The DUF982 domain-containing protein from Hyphomicrobiales posed a problem of mixed chemistry: its site, mostly helical with a short stretch of loop, combined opposite charges, polar amides and hydrophobic side chains. The binder was a 125-residue nanobody, numbered here sequentially along the chain. All structures and binding effects were computed, and none was measured.

Target sequence: MHDKLFHSPVALTVGLGFKREIASLAEMHDFLTNWTTSRRGPLYRNAVEACGLALEGCITRDQARHALVEFAEATGILWPEIEPVIVARAVARGHGGYAA

Starting nanobody: EVQLLESGGGEVQPGGSLRLSCAASGFTISNYPMSWYRQAPGKQREWVSTITRYGFTFYAESVKGRFTISRDNAKNTLYLQMSSLRAEDTAVYYCAKHRGEDDDDDDDVEDGKYWGQGTLVTVKP

Predicted complex (target, then binder):
Amino acid sequence: MHDKLFHSPVALTVGLGFKREIASLAEMHDFLTNWTTSRRGPLYRNAVEACGLALEGCITRDQARHALVEFAEATGILWPEIEPVIVARAVARGHGGYAA
Amino acid sequence: EVQLLESGGGEVQPGGSLRLSCAASGFTISNYPMSWYRQAPGKQREWVSTITRYGFTFYAESVKGRFTISRDNAKNTLYLQMSSLRAEDTAVYYCAKHRGEDDDDDDDVEDGKYWGQGTLVTVKP
């Protein structure tokens, strides 16, 4: 159970800008299965196959993680390592949130 | 009938190069993930490299930057180009066909893969 975790989670931007952390092959599989059908390009397909290969014990867990990161980078959903400049976009309300 | 026939092994000096081949029959190699494994004397078989159906490649850390997996779909053949060889690379190298999502009931599958007979690579100390 514990040895199924990535060396570090992959932080993604999901939904309306929420952070989701993917910390395991099981979570990676769940995320990819629920990804929108219309945006399933080559890097999506590679991430799915890499996840399956790692679950079978062929490639390493961290290599499957890397495939997820490449997919996330290409689709623009990788969570930034520094805080986003939310303050500039939320100035209209005076809070750290987004305005409609 | 799935068959995998490795060739190209031999003796080589440290720093040298070899290209291993795996001729496949009974299936189309581009439809399945394909891998190279190796087994040194007295050690467990270890994964070396994988190419996915979609052409993406993965390598064990010990061979990254020195080995290149590839395939030739017209010849139905998997390759492993090995360069900068070291004594630690001495092993019997095996070609393996991974099971596809639709290909899971064959009696010849061991550990979820079909295996070749192996080809010996010896890197002199």
């Amino acid at each position: 159970m514990h040895d199924k975790l990535f060396h570090s989670p992959v932080a993604l931007t999901v939904g309306l800008g929420f952070k989701r952390e993917i910390a395991s092959l099981a979570e990676m599989h769940d995320f990819l299965t629920n990804w929108t059908t219309s945006r399933r390009g080559p890097l999506y397909r590679n991430a799915v196959e890499a996840c399956g290969l790692a679950l079978e014990g062929c490639i390493t867990r961290d290599q499957a993680r890397h495939a997820l990161v490449e997919f996330a980078e290409a689709t623009g959903i990788l969570w930034p390592e520094i805080e986003p400049v939310i303050v500039a976009r939320a100035v209209a309300r005076g809070h750290g949130g987004y305005a409609a | 009938e799935v068959q995998l026939l490795e060739s190209g092994g031999g003796e080589v000096q440290p720093g040298g190069s070899l290209r291993l081949s795996c001729a496949a029959s009974g299936f189309t190699i581009s439809n399945y993930p394909m891998s190279w494994y190796r087994q040194a004397p007295g050690k467990q078989r270890e994964w070396v490299s994988t190419i996915t159906r979609y052409g993406f490649t993965f390598y064990a850390e010990s061979v990254k930057g020195r080995f290149t997996i590839s395939r030739d779909n017209a010849k139905n053949t998997l390759y492993l180009q090995m360069s900068s060889l070291r004594a630690e690379d001495t092993a019997v190298y095996y070609c393996a066909k991974h099971r596809g999502e639709d290909d899971d009931d064959d009696d010849d599958v061991e550990d979820g893969k079909y295996w070749g007979q192996g080809t010996l690579v010896t890197v002199k100390p």

The first step was Y54E, in the binder's CDR2, and the predicted binding call was a large gain. The tyrosine had rested against target R45 and E49. The glutamate touched target P42 and R45 and formed a salt bridge with the arginine, a charge pairing that probably explained the improvement. Y54E was carried forward.

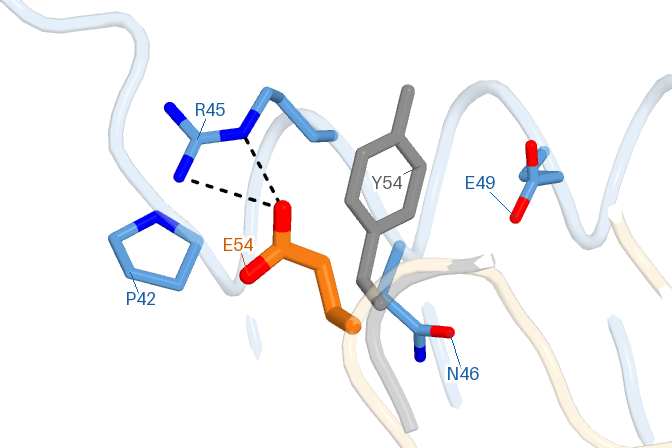
Y54E is shown with the old side chain in gray, the new one in orange, and target P42, R45, N46 and E49 in blue. Dashes in these pictures mark polar contacts in a single prediction; a bond that most other predictions lack is treated as absent in the text.

Given T52S and R53I, both in CDR2, predicted binding dropped sharply. Binder position 52 traded a hydrogen bond to target N46 for contact with target L53, while position 53 lost its salt bridge and backbone hydrogen bond to target E49. Contacts shifted elsewhere too, suggesting a reseated binder, and neither edit could be blamed alone.

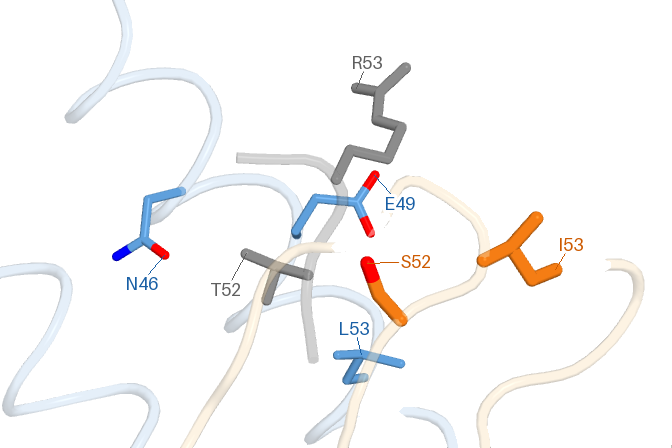
T52S and R53I are shown with target N46, E49 and L53.

The CDR2 edits F58I and Y59S rendered the binder far less potent, in prediction, than the best design so far. Binder F58 had lain against target A50, I59 and Q63, and the backbone of binder Y59 had hydrogen-bonded to that glutamine. The variant had no reliable pose, so its new contacts were unknown.

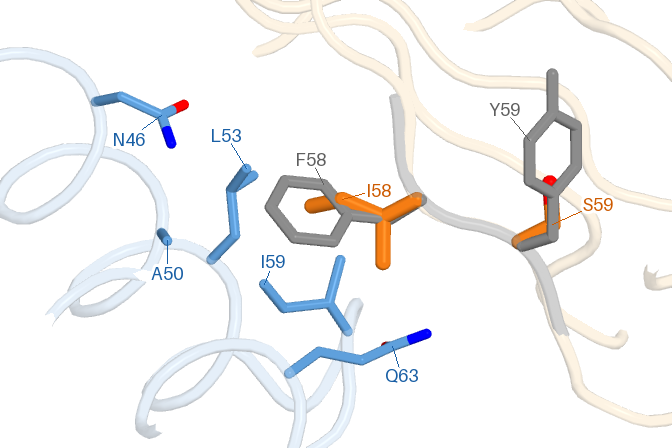
F58I and Y59S are laid onto the earlier pose beside target A50, I59 and Q63.

All told, the variant with T50I and F58I was expected to bind much more weakly. Binder T50, in CDR2, had only grazed target L53, C58 and I59. Again the binder could not be placed with confidence, and the shared removal of the F58 ring was a plausible cause.

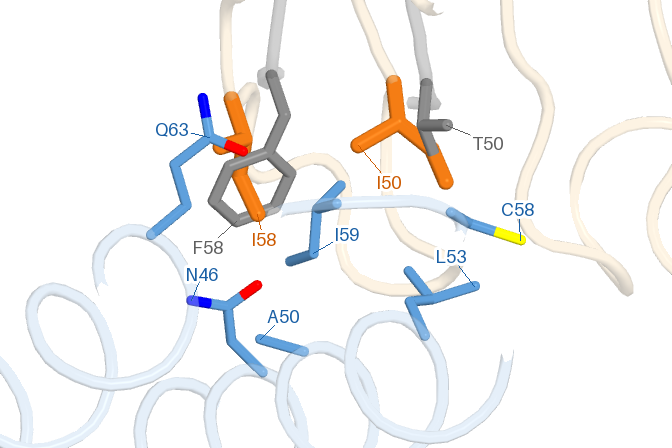
T50I and F58I are shown with target A50, L53, C58, I59 and Q63.

The computed binding call for F58M with Y59T was a large loss. No dependable pose emerged. Methionine is hydrophobic but flexible, and perhaps could not replace a flat ring against target A50 and I59, although the second edit clouded that reading.

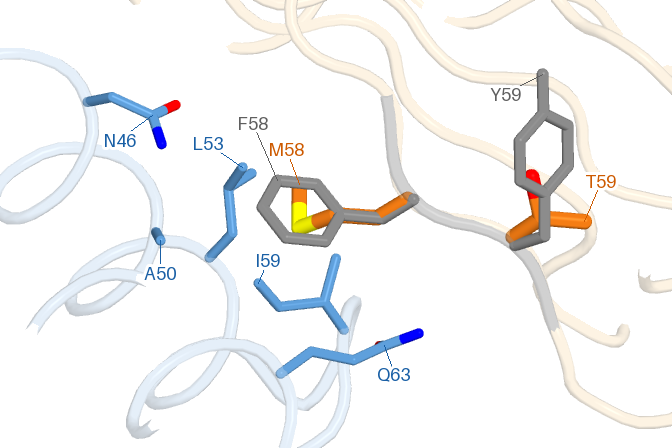
F58M and Y59T are overlaid on the earlier pose near target A50, I59 and Q63.

Given F58V alone, modelled binding fell steeply, and the pose was uncertain. This step isolated binder position 58: a short, branched valine probably could not cover the surface that phenylalanine had spanned across target A50, I59 and Q63.

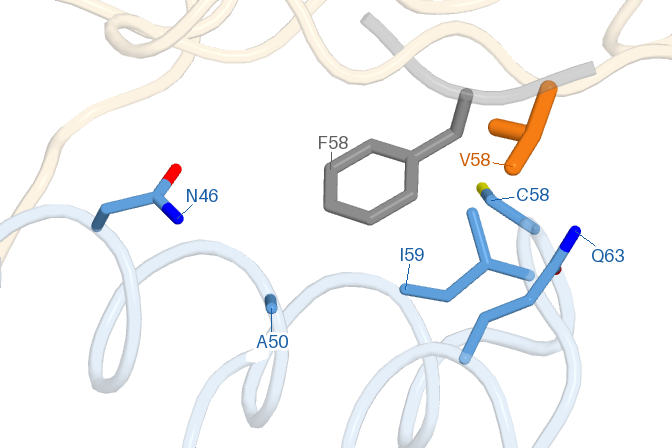
F58V is shown with target A50, I59 and Q63.

T52N left the binder with far lower predicted potency than the best design so far. The asparagine kept threonine's hydrogen bond to target N46 and also touched target E49, so the contacts did not explain the loss.

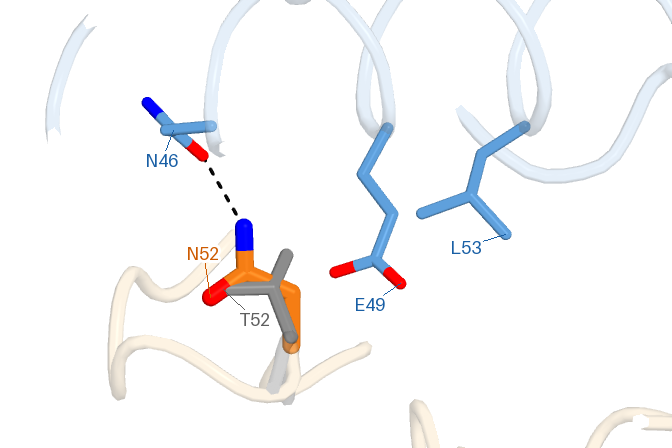
T52N is shown with target N46, E49 and L53.

Overall, the variant with E54D and D107V was predicted to bind about as before. The shorter aspartate kept the salt bridge to target R45 but gave up the packing against it and target P42, and binder T52 lost its hydrogen bond to target N46. Binder position 107, in CDR3, made no lasting contact in either form. Neither edit was kept.

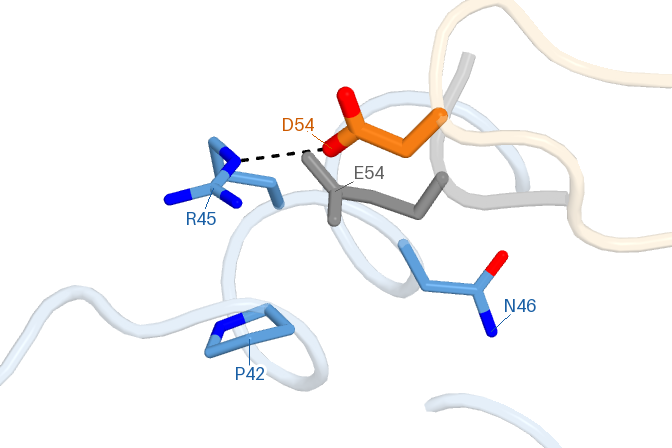
E54D is shown with target P42, R45 and N46.

For F58L, the predicted binding call was a large loss. Leucine preserved the hydrophobic character that had faced target A50 and I59, yet gave no trustworthy pose. Together with the valine result, this suggested that the ring's size and flat shape mattered.

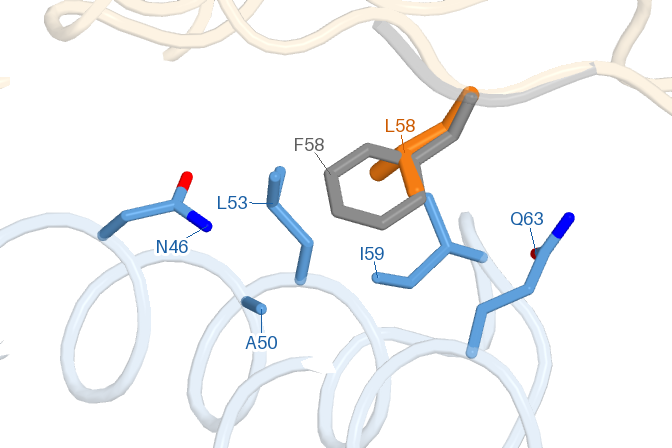
F58L is laid onto the earlier pose beside target A50, I59 and Q63.

With F58Y and Y59R, computed binding rose. Tyrosine kept a ring against target I59 and Q63, left target A50, and added a hydrogen bond to target N46, whose amide is a natural partner for a hydroxyl. Binder T52 and E54 also settled against that asparagine. Binder R59 retained the backbone bond to target Q63. This step alone could not divide the credit, and both edits were carried forward.

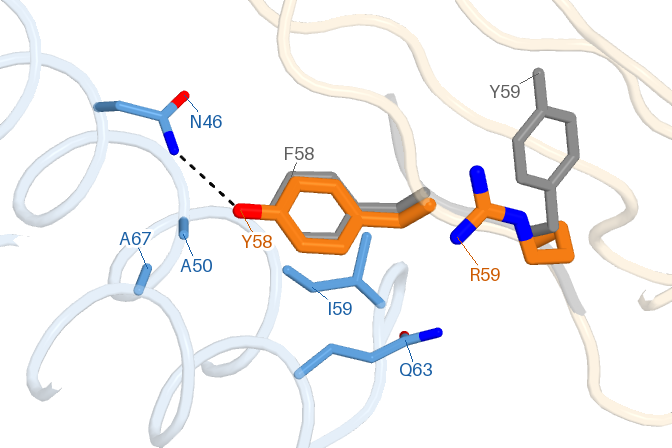
F58Y and Y59R are shown with target N46, A50, I59 and Q63.

E54D with R59Y made the binder less potent, as modelled, than the best design so far. The backbone bond to target Q63 and the salt bridge to target R45 survived. However, aspartate lost glutamate's packing against target P42, R45 and N46, and binder T52 lost its hold on that asparagine. The shorter acid may have mattered more here than in the earlier design.

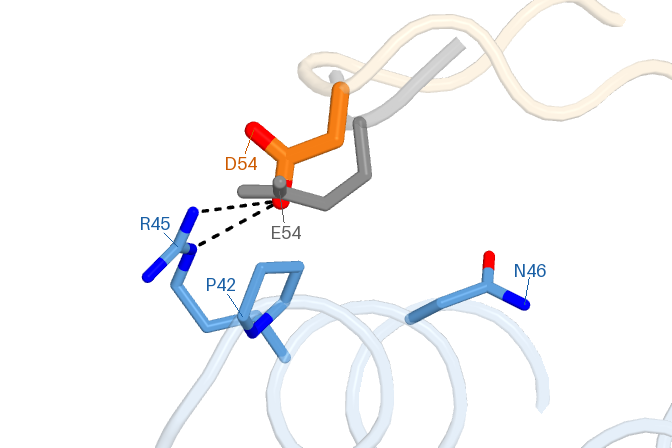
E54D is shown beside target P42, R45 and N46.

All told, the CDR1 variant with I29L and P33I was predicted to bind far more weakly. Binder position 29 had no stable contact before or after, and I33 met target E49 and L53 as proline had. Yet binder T52 and E54 lost their packing against target N46, and binder H98 lost target L53. A change in loop shape may have disturbed these neighbours, though the edits were not separated.

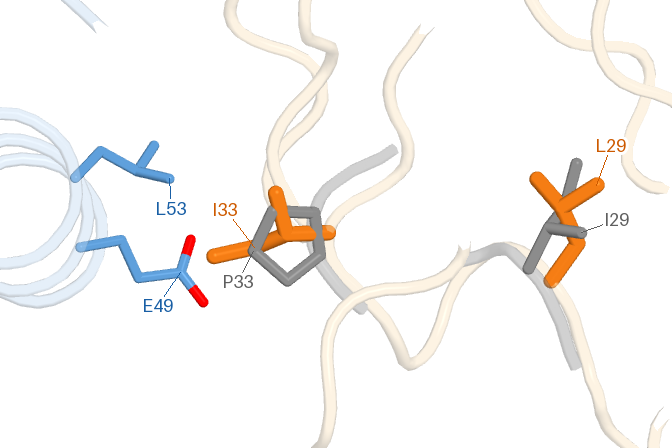
I29L and P33I are shown with target E49 and L53.

The modelled binding call for F56M with Y58F, both in CDR2, was a loss. Methionine stayed against target N46 but exchanged target L43 for A67. Phenylalanine regained target A50 and, lacking a hydroxyl, gave up the hydrogen bond to target N46, against which binder T52 also stopped packing. Either edit could have contributed.

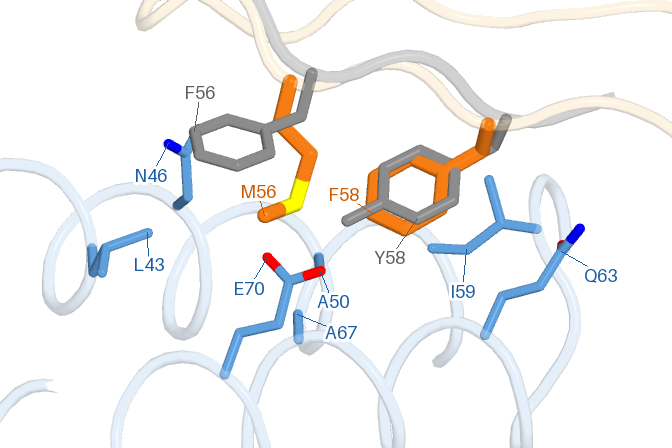
F56M and Y58F are shown with target L43, N46, A50 and A67.

Given P33K, predicted binding dropped a long way, and no credible pose remained. Lysine might in principle have paired with target E49, but a long, charged chain apparently did not suit the place where compact proline had met that glutamate and target L53.

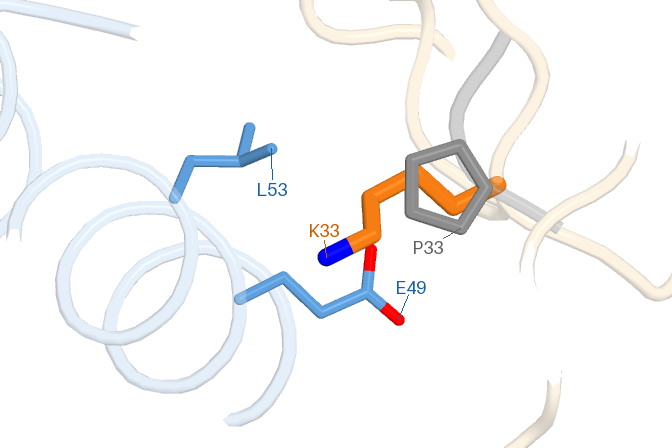
P33K is shown with target E49 and L53.

R59Y alone left the binder about as potent, in prediction, as the best design so far. Either residue bonded to target Q63 through its backbone, which probably explained the tolerance. This pointed to F58Y as the source of the earlier gain, and to E54D as the cost when it was paired with R59Y. Binder R59 stayed in place.

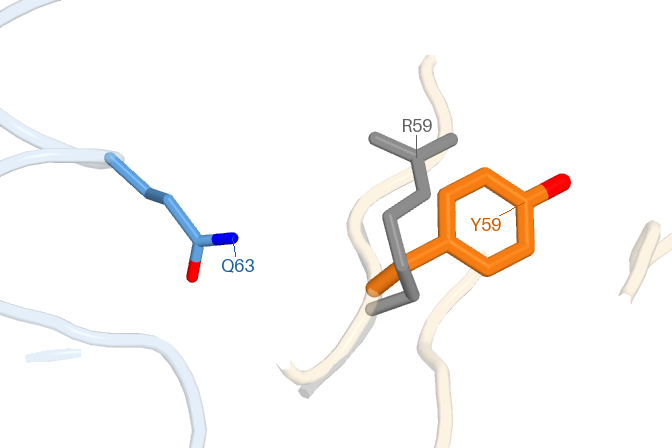
R59Y is shown with target Q63.

On balance, the variant with S35G and R59K was expected to bind more weakly. Glycine removed a faint CDR1 contact with target C58, lysine kept the backbone bond to target Q63, and the binder's framework W47 gained a hydrogen bond to the backbone of target C58. These contacts offered no clear reason for the decline.

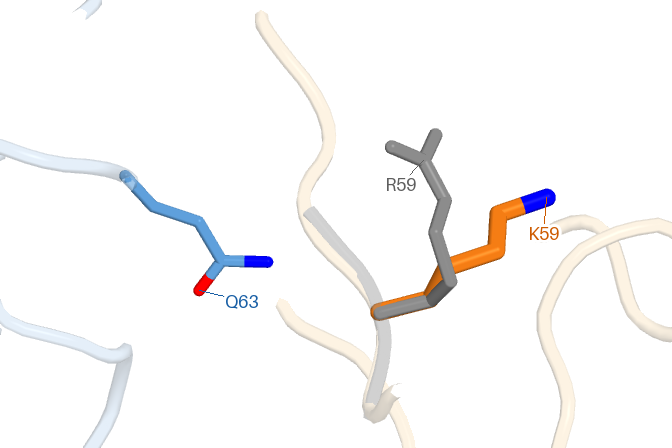
R59K is shown with target Q63.

The predicted binding call for R53G with Y58D was a large loss, with no reliable placement on the target. Glycine removed the side chain that had paired with target E49, while aspartate put a small, charged group where a ring had covered target I59 and Q63. The result fitted the earlier ring removals, though a more flexible CDR2 could also have contributed.

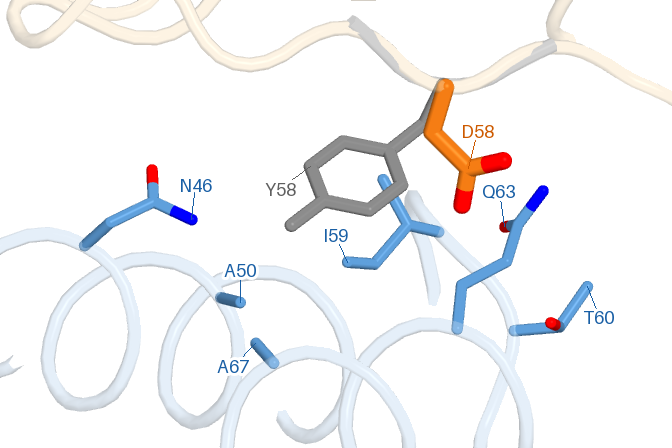
Y58D is laid onto the earlier pose near target N46, A50, I59 and Q63.

Given R53S, computed binding stayed about level. Serine lost the salt bridge and packing with target E49, but kept the backbone hydrogen bond and added another hydrogen bond to the same residue. The positive charge therefore seemed dispensable when hydrogen bonding remained. The edit was not kept.

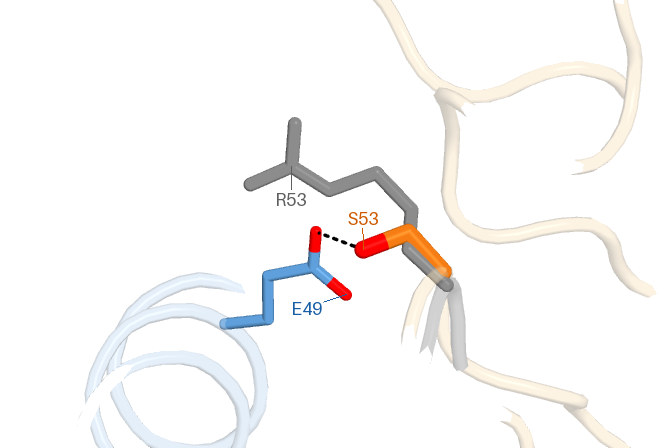
R53S is shown with target E49.

The best design overall carried Y54E, F58Y and Y59R. Its interface was modelled with confidence, and it was predicted to bind far better than the starting nanobody.

Final sequence: EVQLLESGGGEVQPGGSLRLSCAASGFTISNYPMSWYRQAPGKQREWVSTITREGFTYRAESVKGRFTISRDNAKNTLYLQMSSLRAEDTAVYYCAKHRGEDDDDDDDVEDGKYWGQGTLVTVKP

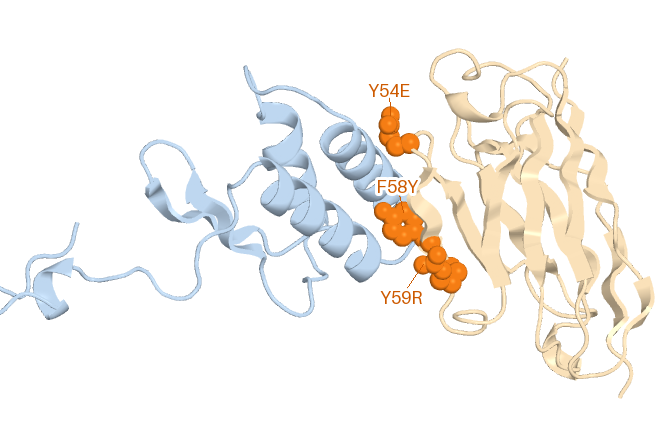
The final complex is shown with the target in pale blue, the binder in pale orange, and the side chains changed by Y54E, F58Y and Y59R as orange spheres.

The predictions favored an interface carried by CDR2. At binder position 54 they favored an acid facing target R45, with glutamate safer than aspartate. At binder position 58 they favored an aromatic ring against target I59 and Q63, preferably tyrosine, which also reached target N46. Threonine was best retained at binder position 52, as was proline at 33. Binder position 53 accepted arginine or serine, each hydrogen-bonded to target E49, and binder position 59 accepted arginine or tyrosine, each using its backbone. Binder F56 against target L43 and N46, W47 against target C58 and I59, and H98 against target L53 and C58 completed the interface, though none was edited alone. The changes to avoid were nonaromatic residues at binder position 58, asparagine at 52 and lysine at 33, along with the pairs T52S with R53I and I29L with P33I, all of which came with large predicted losses.